# Mutations in a minibinder against ribosomal protein bL28

The target is bL28 from Myxococcia, a protein of the large ribosomal subunit. The sequence used may represent a single domain.

Target sequence: MSRRCDLIGTKPQFGHNVSHSKRRTNRRFDPNLQKATFYSDVLRRRVALRVSTRALRTVQKYGGLDPFLTRTDEAKLAPEGQRLKRQIHRALSGR

The starting minibinder has 83 residues: GEEEEELEDFHFVQRFQFRQIDREIRHRGRGLSRRERRRLLRRLIREDFGELMPDRDLARLARSFSRSIREGRAEEFIRYLFQ

Computed backbone of the complex, before any changes:
């Protein structure tokens, strides 16, 4: 389902056992997705991703896609982000 | 409101995209002539913004951004792009 950010994994705020009807349940589960192209110095290529605006602001705070992926725990990343992190890690290792 | 918030997000995304192009030019543009760097820049702008505006606007944008990069004013250009 393409409603999720490609970089940052999101856990439903109401968790696994929701209050069913969500009396005060918020809708923070629906990220505002934007198409963005990142240039990775390490991979030497453009990476096109569909990401939340929050993810974009976080990447900018870290100074780019590469430092963001390097410093962010894999467990916090969405599957595509995890794949990219591993690619960057391998390229940095040269091994 | 909602309209104002959506416009701010749109502007942020566009500025972010220009920062990515600036980063790419700084790396891929090394060793290129001024003409070659301008051609690469125009190509990158078309890739990222070609669906958002007609070609004549892309060309004007590419010339303005190219000038700002040469003058060392890329961040200033990006910051004021949607002022």
């Amino acid at each position: 389902m393409s409603r999720r950010c490609d970089l940052i994994g999101t856990k439903p705020q109401f968790g696994h056992n929701v209050s069913h009807s969500k009396r005060r349940t918020n809708r923070r589960f629906d990220p505002n997705l934007q198409k963005a192209t990142f240039y990775s110095d390490v991979l030497r290529r453009r990476v096109a991703l569909r990401v939340s605006t929050r993810a974009l602001r976080t990447v900018q705070k870290y100074g780019g896609l590469d430092p963001f992926l390097t410093r962010t725990d894999e467990a916090k990343l969405a599957p595509e982000g995890q794949r990219l992190k591993r690619q960057i890690h391998r390229a940095l290792s040269g091994r | 409101g909602e309209e104002e918030e959506e416009l701010e997000d749109f502007h942020f995304v566009q500025r972010f995209q220009f920062r990515q192009i600036d980063r790419e030019i700084r790396h891929r543009g090394r060793g290129l002539s001024r003409r070659e760097r301008r051609r690469l820049l125009r190509r990158l702008i078309r890739e990222d913004f070609g669906e958002l505006m007609p070609d004549r606007d892309l060309a004007r944008l590419a010339r303005s951004f190219s000038r700002s990069i040469r003058e060392g004013r890329a961040e200033e250009f990006i910051r004021y792009l949607f002022q």

The site combines target strands carrying T37, F38, Y39 and R46, a helical face carrying T53, L56, R57, V59 and Q60, and nearby loops. The binder meets it with helix 1 and part of helix 2. Every structure and effect described here is predicted, and none is measured.

Mutations are always in the binder. Each variant is compared with the parent sequence, meaning the best design up to that point.

## E24→K and L44→M

Binder E24 lies against target Y39 and forms a salt bridge with target R46, which binder L44 also touches. Predicted binding is far weaker, and the pair is dropped. No reliable pose emerges. A lysine beside R46 plausibly turns attraction into repulsion, though the methionine may contribute.

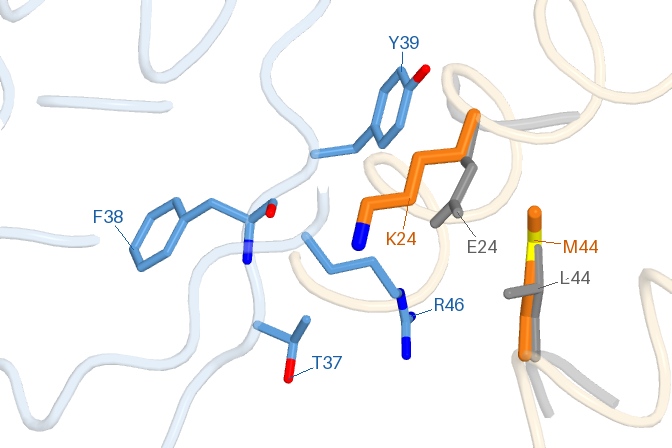
E24→K and L44→M are overlaid on the parent's pose near target T37, F38, Y39 and R46, with old side chains gray, new ones orange and target residues blue. The close-ups each come from a single predicted structure, whose polar contacts are dashed; the description keeps to bonds found in a majority of the models.

## F12→G and E24→K

The ring of binder F12 rests on target T53, L56, R57 and Q60, while E24 pairs with target R46. This variant underperforms badly in silico and is discarded. Its placement is uncertain. Glycine removes the ring and tends to destabilize helices, but the repeated lysine could also explain the loss.

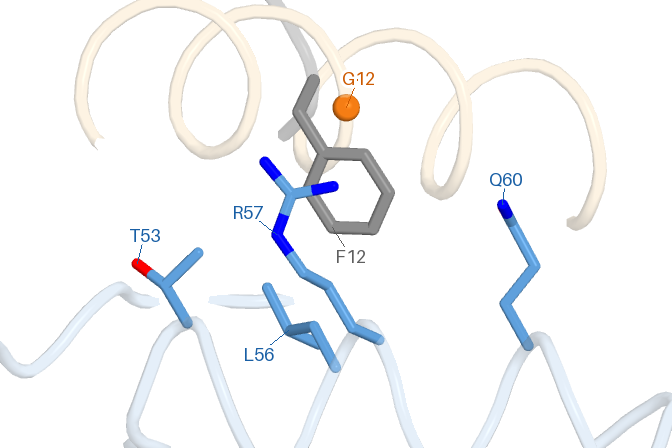
F12→G is overlaid on the parent's pose beside target T53, L56, R57 and Q60.

## R23→W

Binder R23 packs against target Y39, forms a salt bridge with D41 and hydrogen-bonds to the G63 backbone. Computed binding goes down, so arginine stays. Tryptophan keeps only the Y39 contact, and binder Q20 loses its hold on target F38 and the Y39 backbone. The bulky ring may be disturbing its neighbours as well as giving up polar contacts.

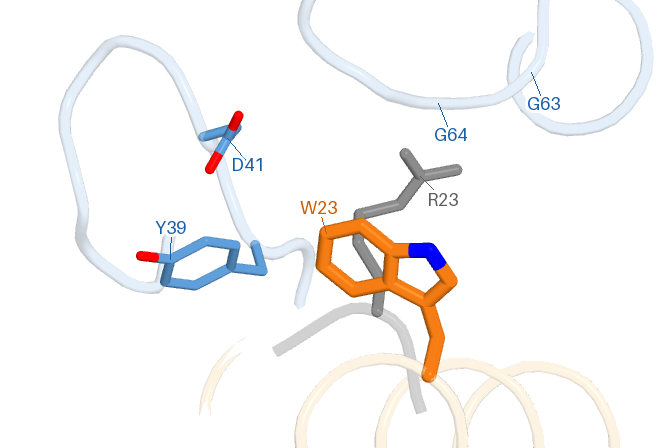
R23→W is shown with target Y39, D41, G63 and G64.

## F12→H and Q20→Y

Binder F12 covers the target helix, and Q20 touches target F38 while hydrogen-bonding to the Y39 backbone. The variant is predicted to bind much more weakly and is set aside. The model cannot place it with confidence. Histidine may be too polar for the patch around target L56, or tyrosine may disrupt the backbone hydrogen bond.

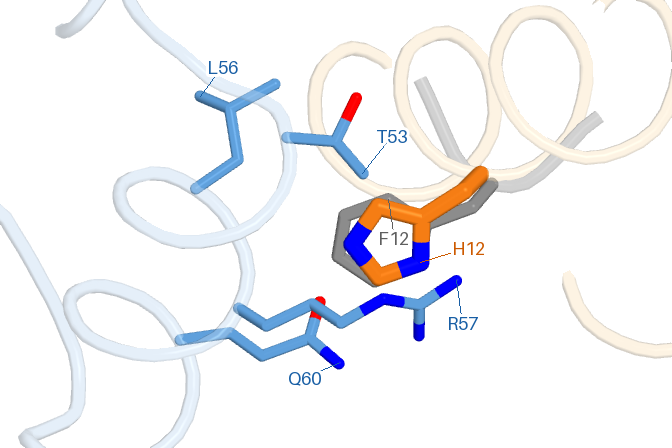
F12→H is superposed on the parent's pose with target T53, L56, R57 and Q60.

## H27→A

Binder H27, late in helix 1, leans on target Y39. The mutation is predicted to be beneficial and enters the parent sequence. Alanine still touches Y39, so the imidazole appears unnecessary. The contacts do not explain the gain, although alanine's preference for helices might.

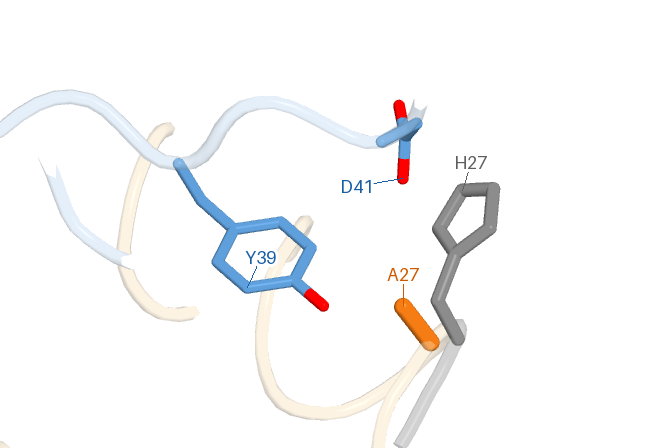
H27→A appears beside target Y39 and D41.

## E24→A, L44→F and L52→V

Binder E24 contacts target Y39 and R46, L44 touches R46, and L52 sits in a loop without lasting target contact. Together the mutations outperform the parent sequence in silico, and all are kept.

A24 still touches Y39 and R46, F44 lies against R46, and V52 stays off the target. The salt bridge from position 24 is therefore dispensable in this combination, as are the lost contacts of binder R28 with target Y39 and the packing of R19 on target Q60. An aromatic ring may suit arginine's flat, charged group, but no single mutation can be credited.

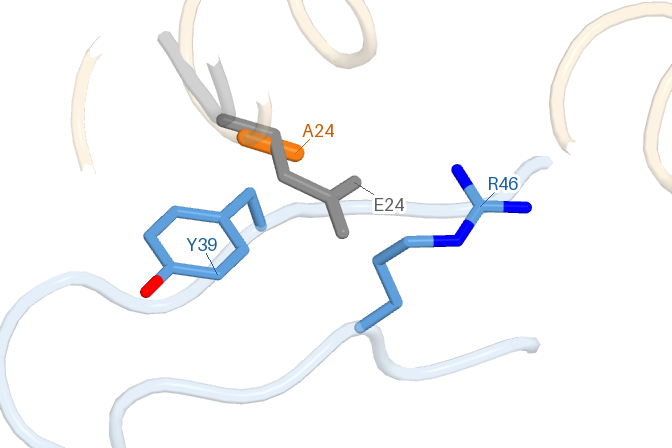
E24→A is shown next to target Y39 and R46.

## E8→R and F16→Q

Binder E8 only grazes target R57, whereas F16 nestles among target F38, L56, V59 and Q60. Computed binding falls sharply, and neither mutation is kept. No dependable pose results. Putting a polar amide into this largely hydrophobic patch is the likelier cause, though a new positive charge near R57 could add to it.

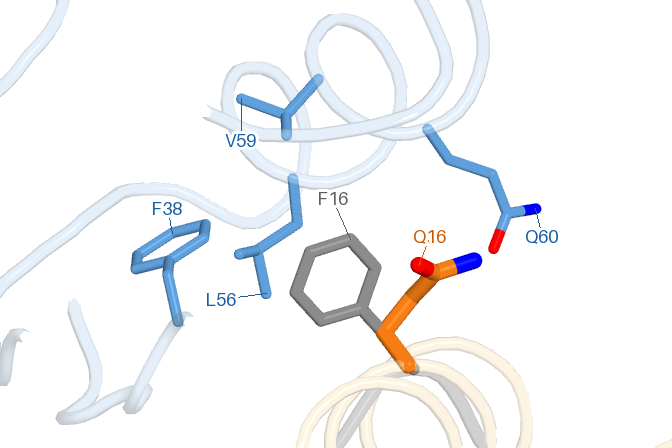
F16→Q is overlaid on the parent's pose among target F38, L56, V59 and Q60.

## F16→R and A24→I

Binder F16 fills that same patch, and A24 sits against target Y39 and R46. The pair is predicted to be strongly deleterious and is rejected. Again the pose is unresolved. Burying a charge among nonpolar groups is probably costly, and branched isoleucine may also fit the helix less well than alanine.

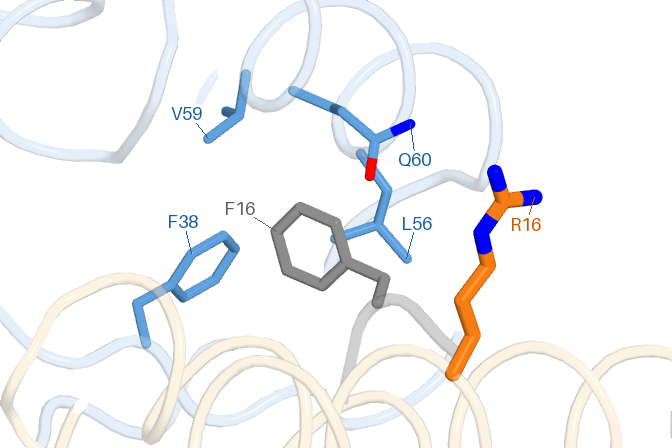
F16→R is laid onto the parent's pose with target F38, L56, V59 and Q60.

## R19→Q, R23→W and D48→E

Binder R19 hydrogen-bonds to target Q60, R23 engages target Y39, D41 and G63, and D48 links to target T37 and R46. Predicted binding is much weaker, leaving the parent sequence unchanged.

E48 preserves both links, but Q19 hardly reaches Q60, and W23 lies on Y39 and G64 without arginine's polar contacts. Binder Q17 also stops packing on target T37. Tryptophan was already unfavorable alone, and the lost Q60 hydrogen bond may compound that.

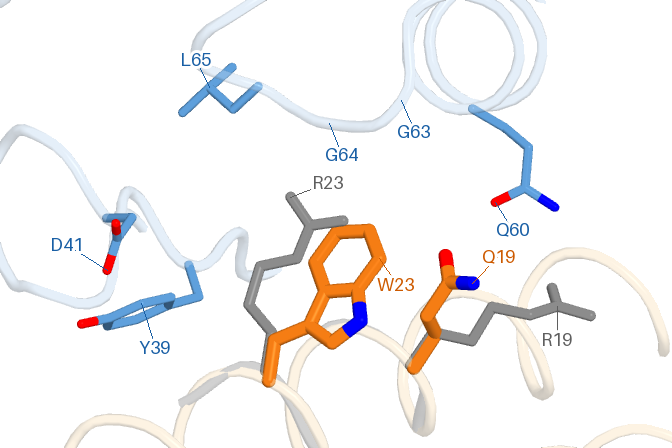
R23→W and R19→Q are shown with target Y39, D41, Q60, G63, G64 and L65.

## R28→L and M53→F

Neither binder R28 in helix 1 nor M53 in the loop has a persistent target contact in this parent. The variant is predicted to bind more tightly and becomes the parent sequence. L28 now packs against target Y39, while F53 makes no stable contact. Extra nonpolar cover for the tyrosine is a plausible explanation, although F53 could help within the binder.

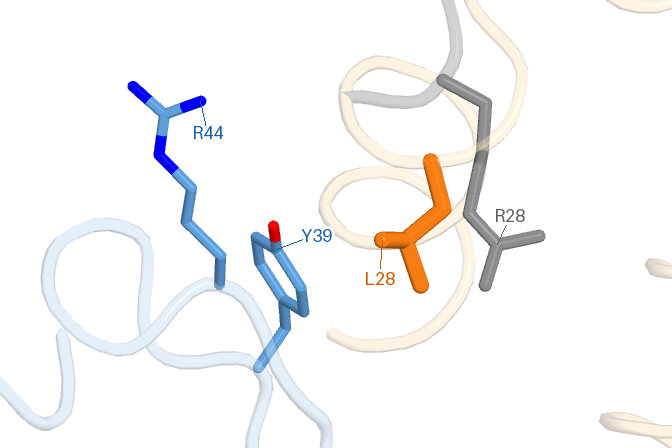
R28→L is shown near target Y39 and R44, with the old binder laid onto the new pose.

## Q17→E

Binder Q17 packs on target T37 and hydrogen-bonds to its backbone. This single mutation makes computed binding drop steeply, so glutamine stays. The complex has no trustworthy pose. Glutamate is similar in shape but charged and unable to donate a hydrogen bond, which suggests that the target's strand needs a neutral donor here.

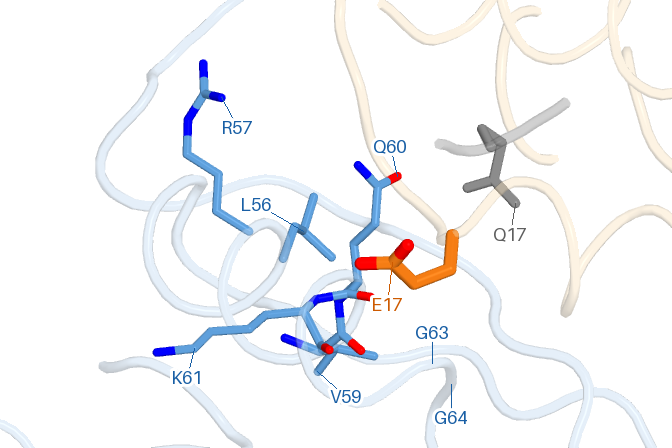
Q17→E is overlaid on the parent's pose, with target L56, R57, V59, Q60 and K61 among the residues drawn.

## E2→K, F10→L and F44→Y

Binder E2 brushes target H20, F10 packs against target F29, and F44 rests on target R46. The variant underperforms in silico and is not retained. Y44 keeps the R46 contact and binder Q17 gains one with target A36, but K2 and L10 have no steady partners. Losing the aromatic contact with F29 may matter, as may adding positive charge against a basic target.

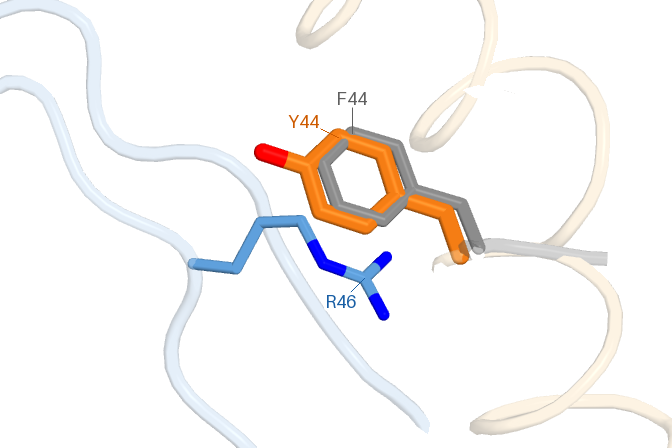
F44→Y is shown against target R46.

## E2→A, E6→D and V52→I

Binder E2 and E6 only skim target H20 and F29, respectively, and V52 has no regular target contact. The combination is predicted to be neutral, so the parent sequence stands. D6 lightly touches target F29 and P31, while A2 and I52 remain free of the target. Binder R19 loses its hydrogen bond to target Q60, which suggests that bond is not essential by itself.

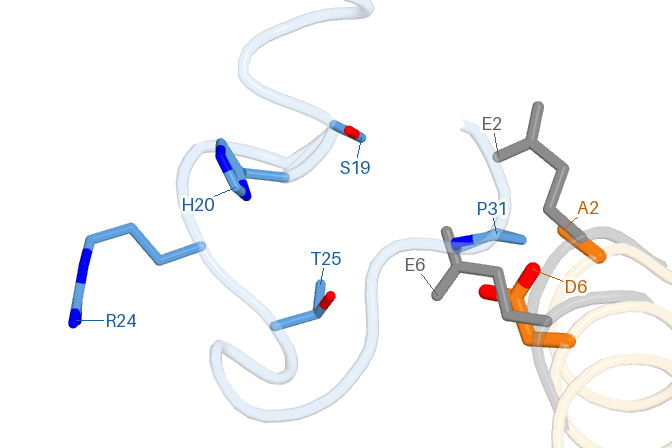
E6→D and E2→A are shown with target S19, H20, R24, T25 and P31.

## F12→Q and F44→Q

Binder F12 spans target T53, L56, R57 and Q60, and F44 covers target R46. Predicted binding weakens greatly, and both phenylalanines stay. The binder shifts: Q12 makes only glancing contact with Q60, and binder D9 stops packing on T53. Q44 gains hydrogen bonds to target T37 and R46, but these apparently cannot make up for the lost aromatic packing.

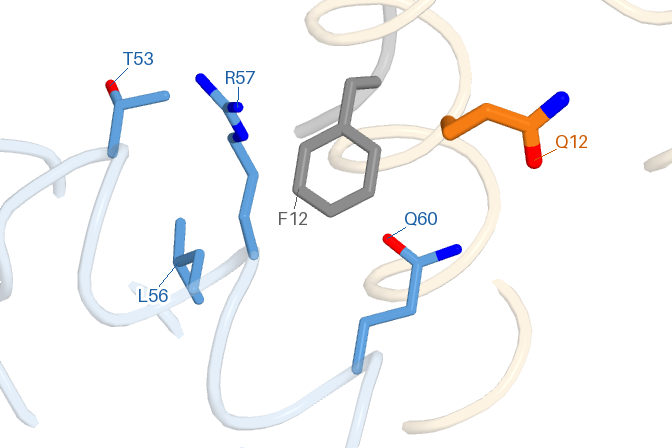
F12→Q is shown facing target T53, L56, R57 and Q60.

## E2→D, F12→Y and F53→Q

Binder E2 is at the fringe near target H20, F12 sits on the target helix, and F53 has no sustained target contact. Computed binding goes far down, and the variant is dropped. No convincing pose is found. Even an added hydroxyl may be unwelcome at position 12, though losing F53 could also affect the binder's fold.

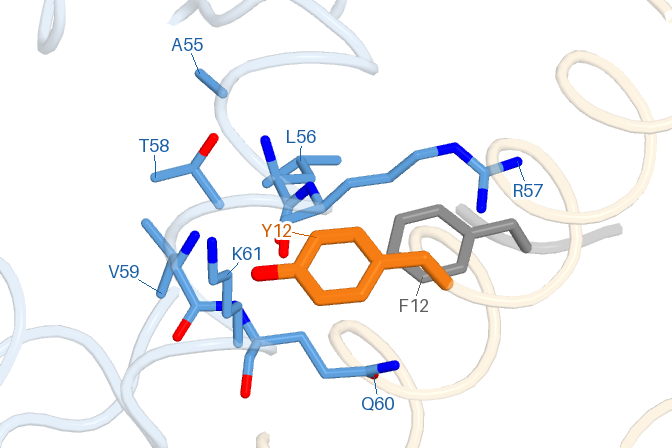
F12→Y is superposed on the parent's pose alongside target residues A55 through K61.

## R23→M, A24→W and F53→Y

In this parent, binder R23 contacts target Y39 and the G63 backbone but no longer pairs with D41. A24 touches target Y39 and R46, and F53 lacks a steady partner. The variant is predicted to bind more weakly and is not adopted.

M23 retains only Y39, W24 keeps alanine's partners, and Y53 forms a backbone hydrogen bond with target R27. Binder V13 loses target Q34, and R19 loses its bond to target Q60. Tryptophan's bulk may nudge helix 1, but its effect is not isolated.

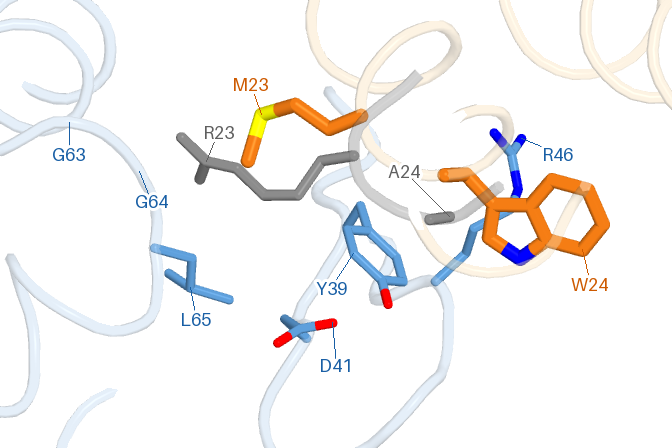
R23→M and A24→W are shown with target Y39, D41, R46, G63, G64 and L65.

## R23→L

Binder R23 lies against target Y39 and hydrogen-bonds to the G63 backbone. Predicted binding is essentially unchanged, and the parent sequence is retained. Leucine keeps the Y39 contact and loses the hydrogen bond, while binder F53 gains a backbone hydrogen bond with target N26. Moderate nonpolar bulk seems sufficient here. Tryptophan's earlier penalty may reflect its size, or the D41 salt bridge that its parent still had.

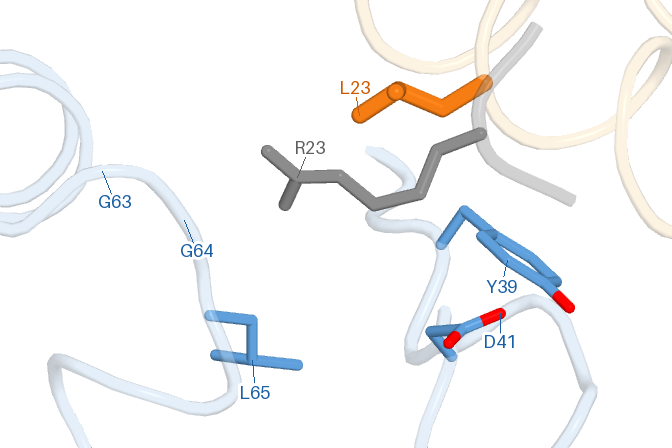
R23→L is shown beside target Y39, D41, G63, G64 and L65.

## The final design and what the target wants

The best design carries E24→A, H27→A, R28→L, L44→F, L52→V and M53→F. Its predicted binding is far stronger than the starting design's, and its interface is modelled with confidence.

Final sequence: GEEEEELEDFHFVQRFQFRQIDRAIRALGRGLSRRERRRLLRRFIREDFGEVFPDRDLARLARSFSRSIREGRAEEFIRYLFQ

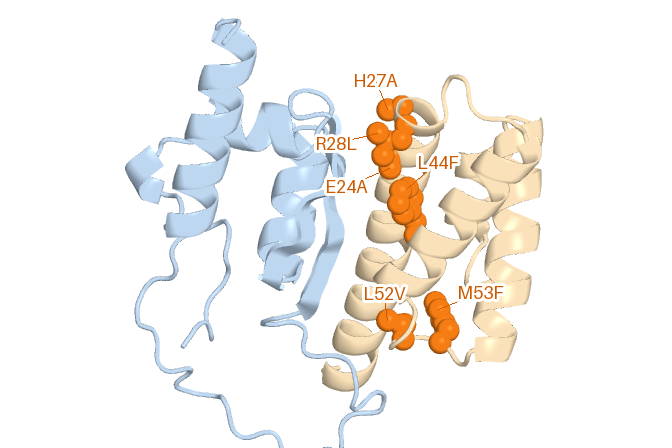
The final complex is shown with the target pale blue, the binder pale orange and side chains that differ from the start as orange spheres.

The predictions favor phenylalanine at binder positions 12 and 16, covering the target surface around L56 with help from V13. Every variant replacing either ring fares far worse, although each also carries other mutations. Along the target's strand, they favor glutamine at 17, where glutamate alone is highly deleterious in the model. Binder Q20 adds a hydrogen bond to the target's Y39 backbone.

Around target Y39, the favored binder residues are small or moderately sized and nonpolar: A24, A27 and L28, with either arginine or leucine at 23. Target R46 is met by binder F44 and the acidic E47 and D48. Binder D9 pairs with target R57, and F10 packs on target F29. Of these, D9 and E47 are never varied, so their value is inferred from contacts alone.

The predictions argue against polar or tiny residues at binder positions 12 and 16, a negative charge at 17 and tryptophan at 23. On less direct evidence, they also disfavor lysine or a bulky side chain at 24.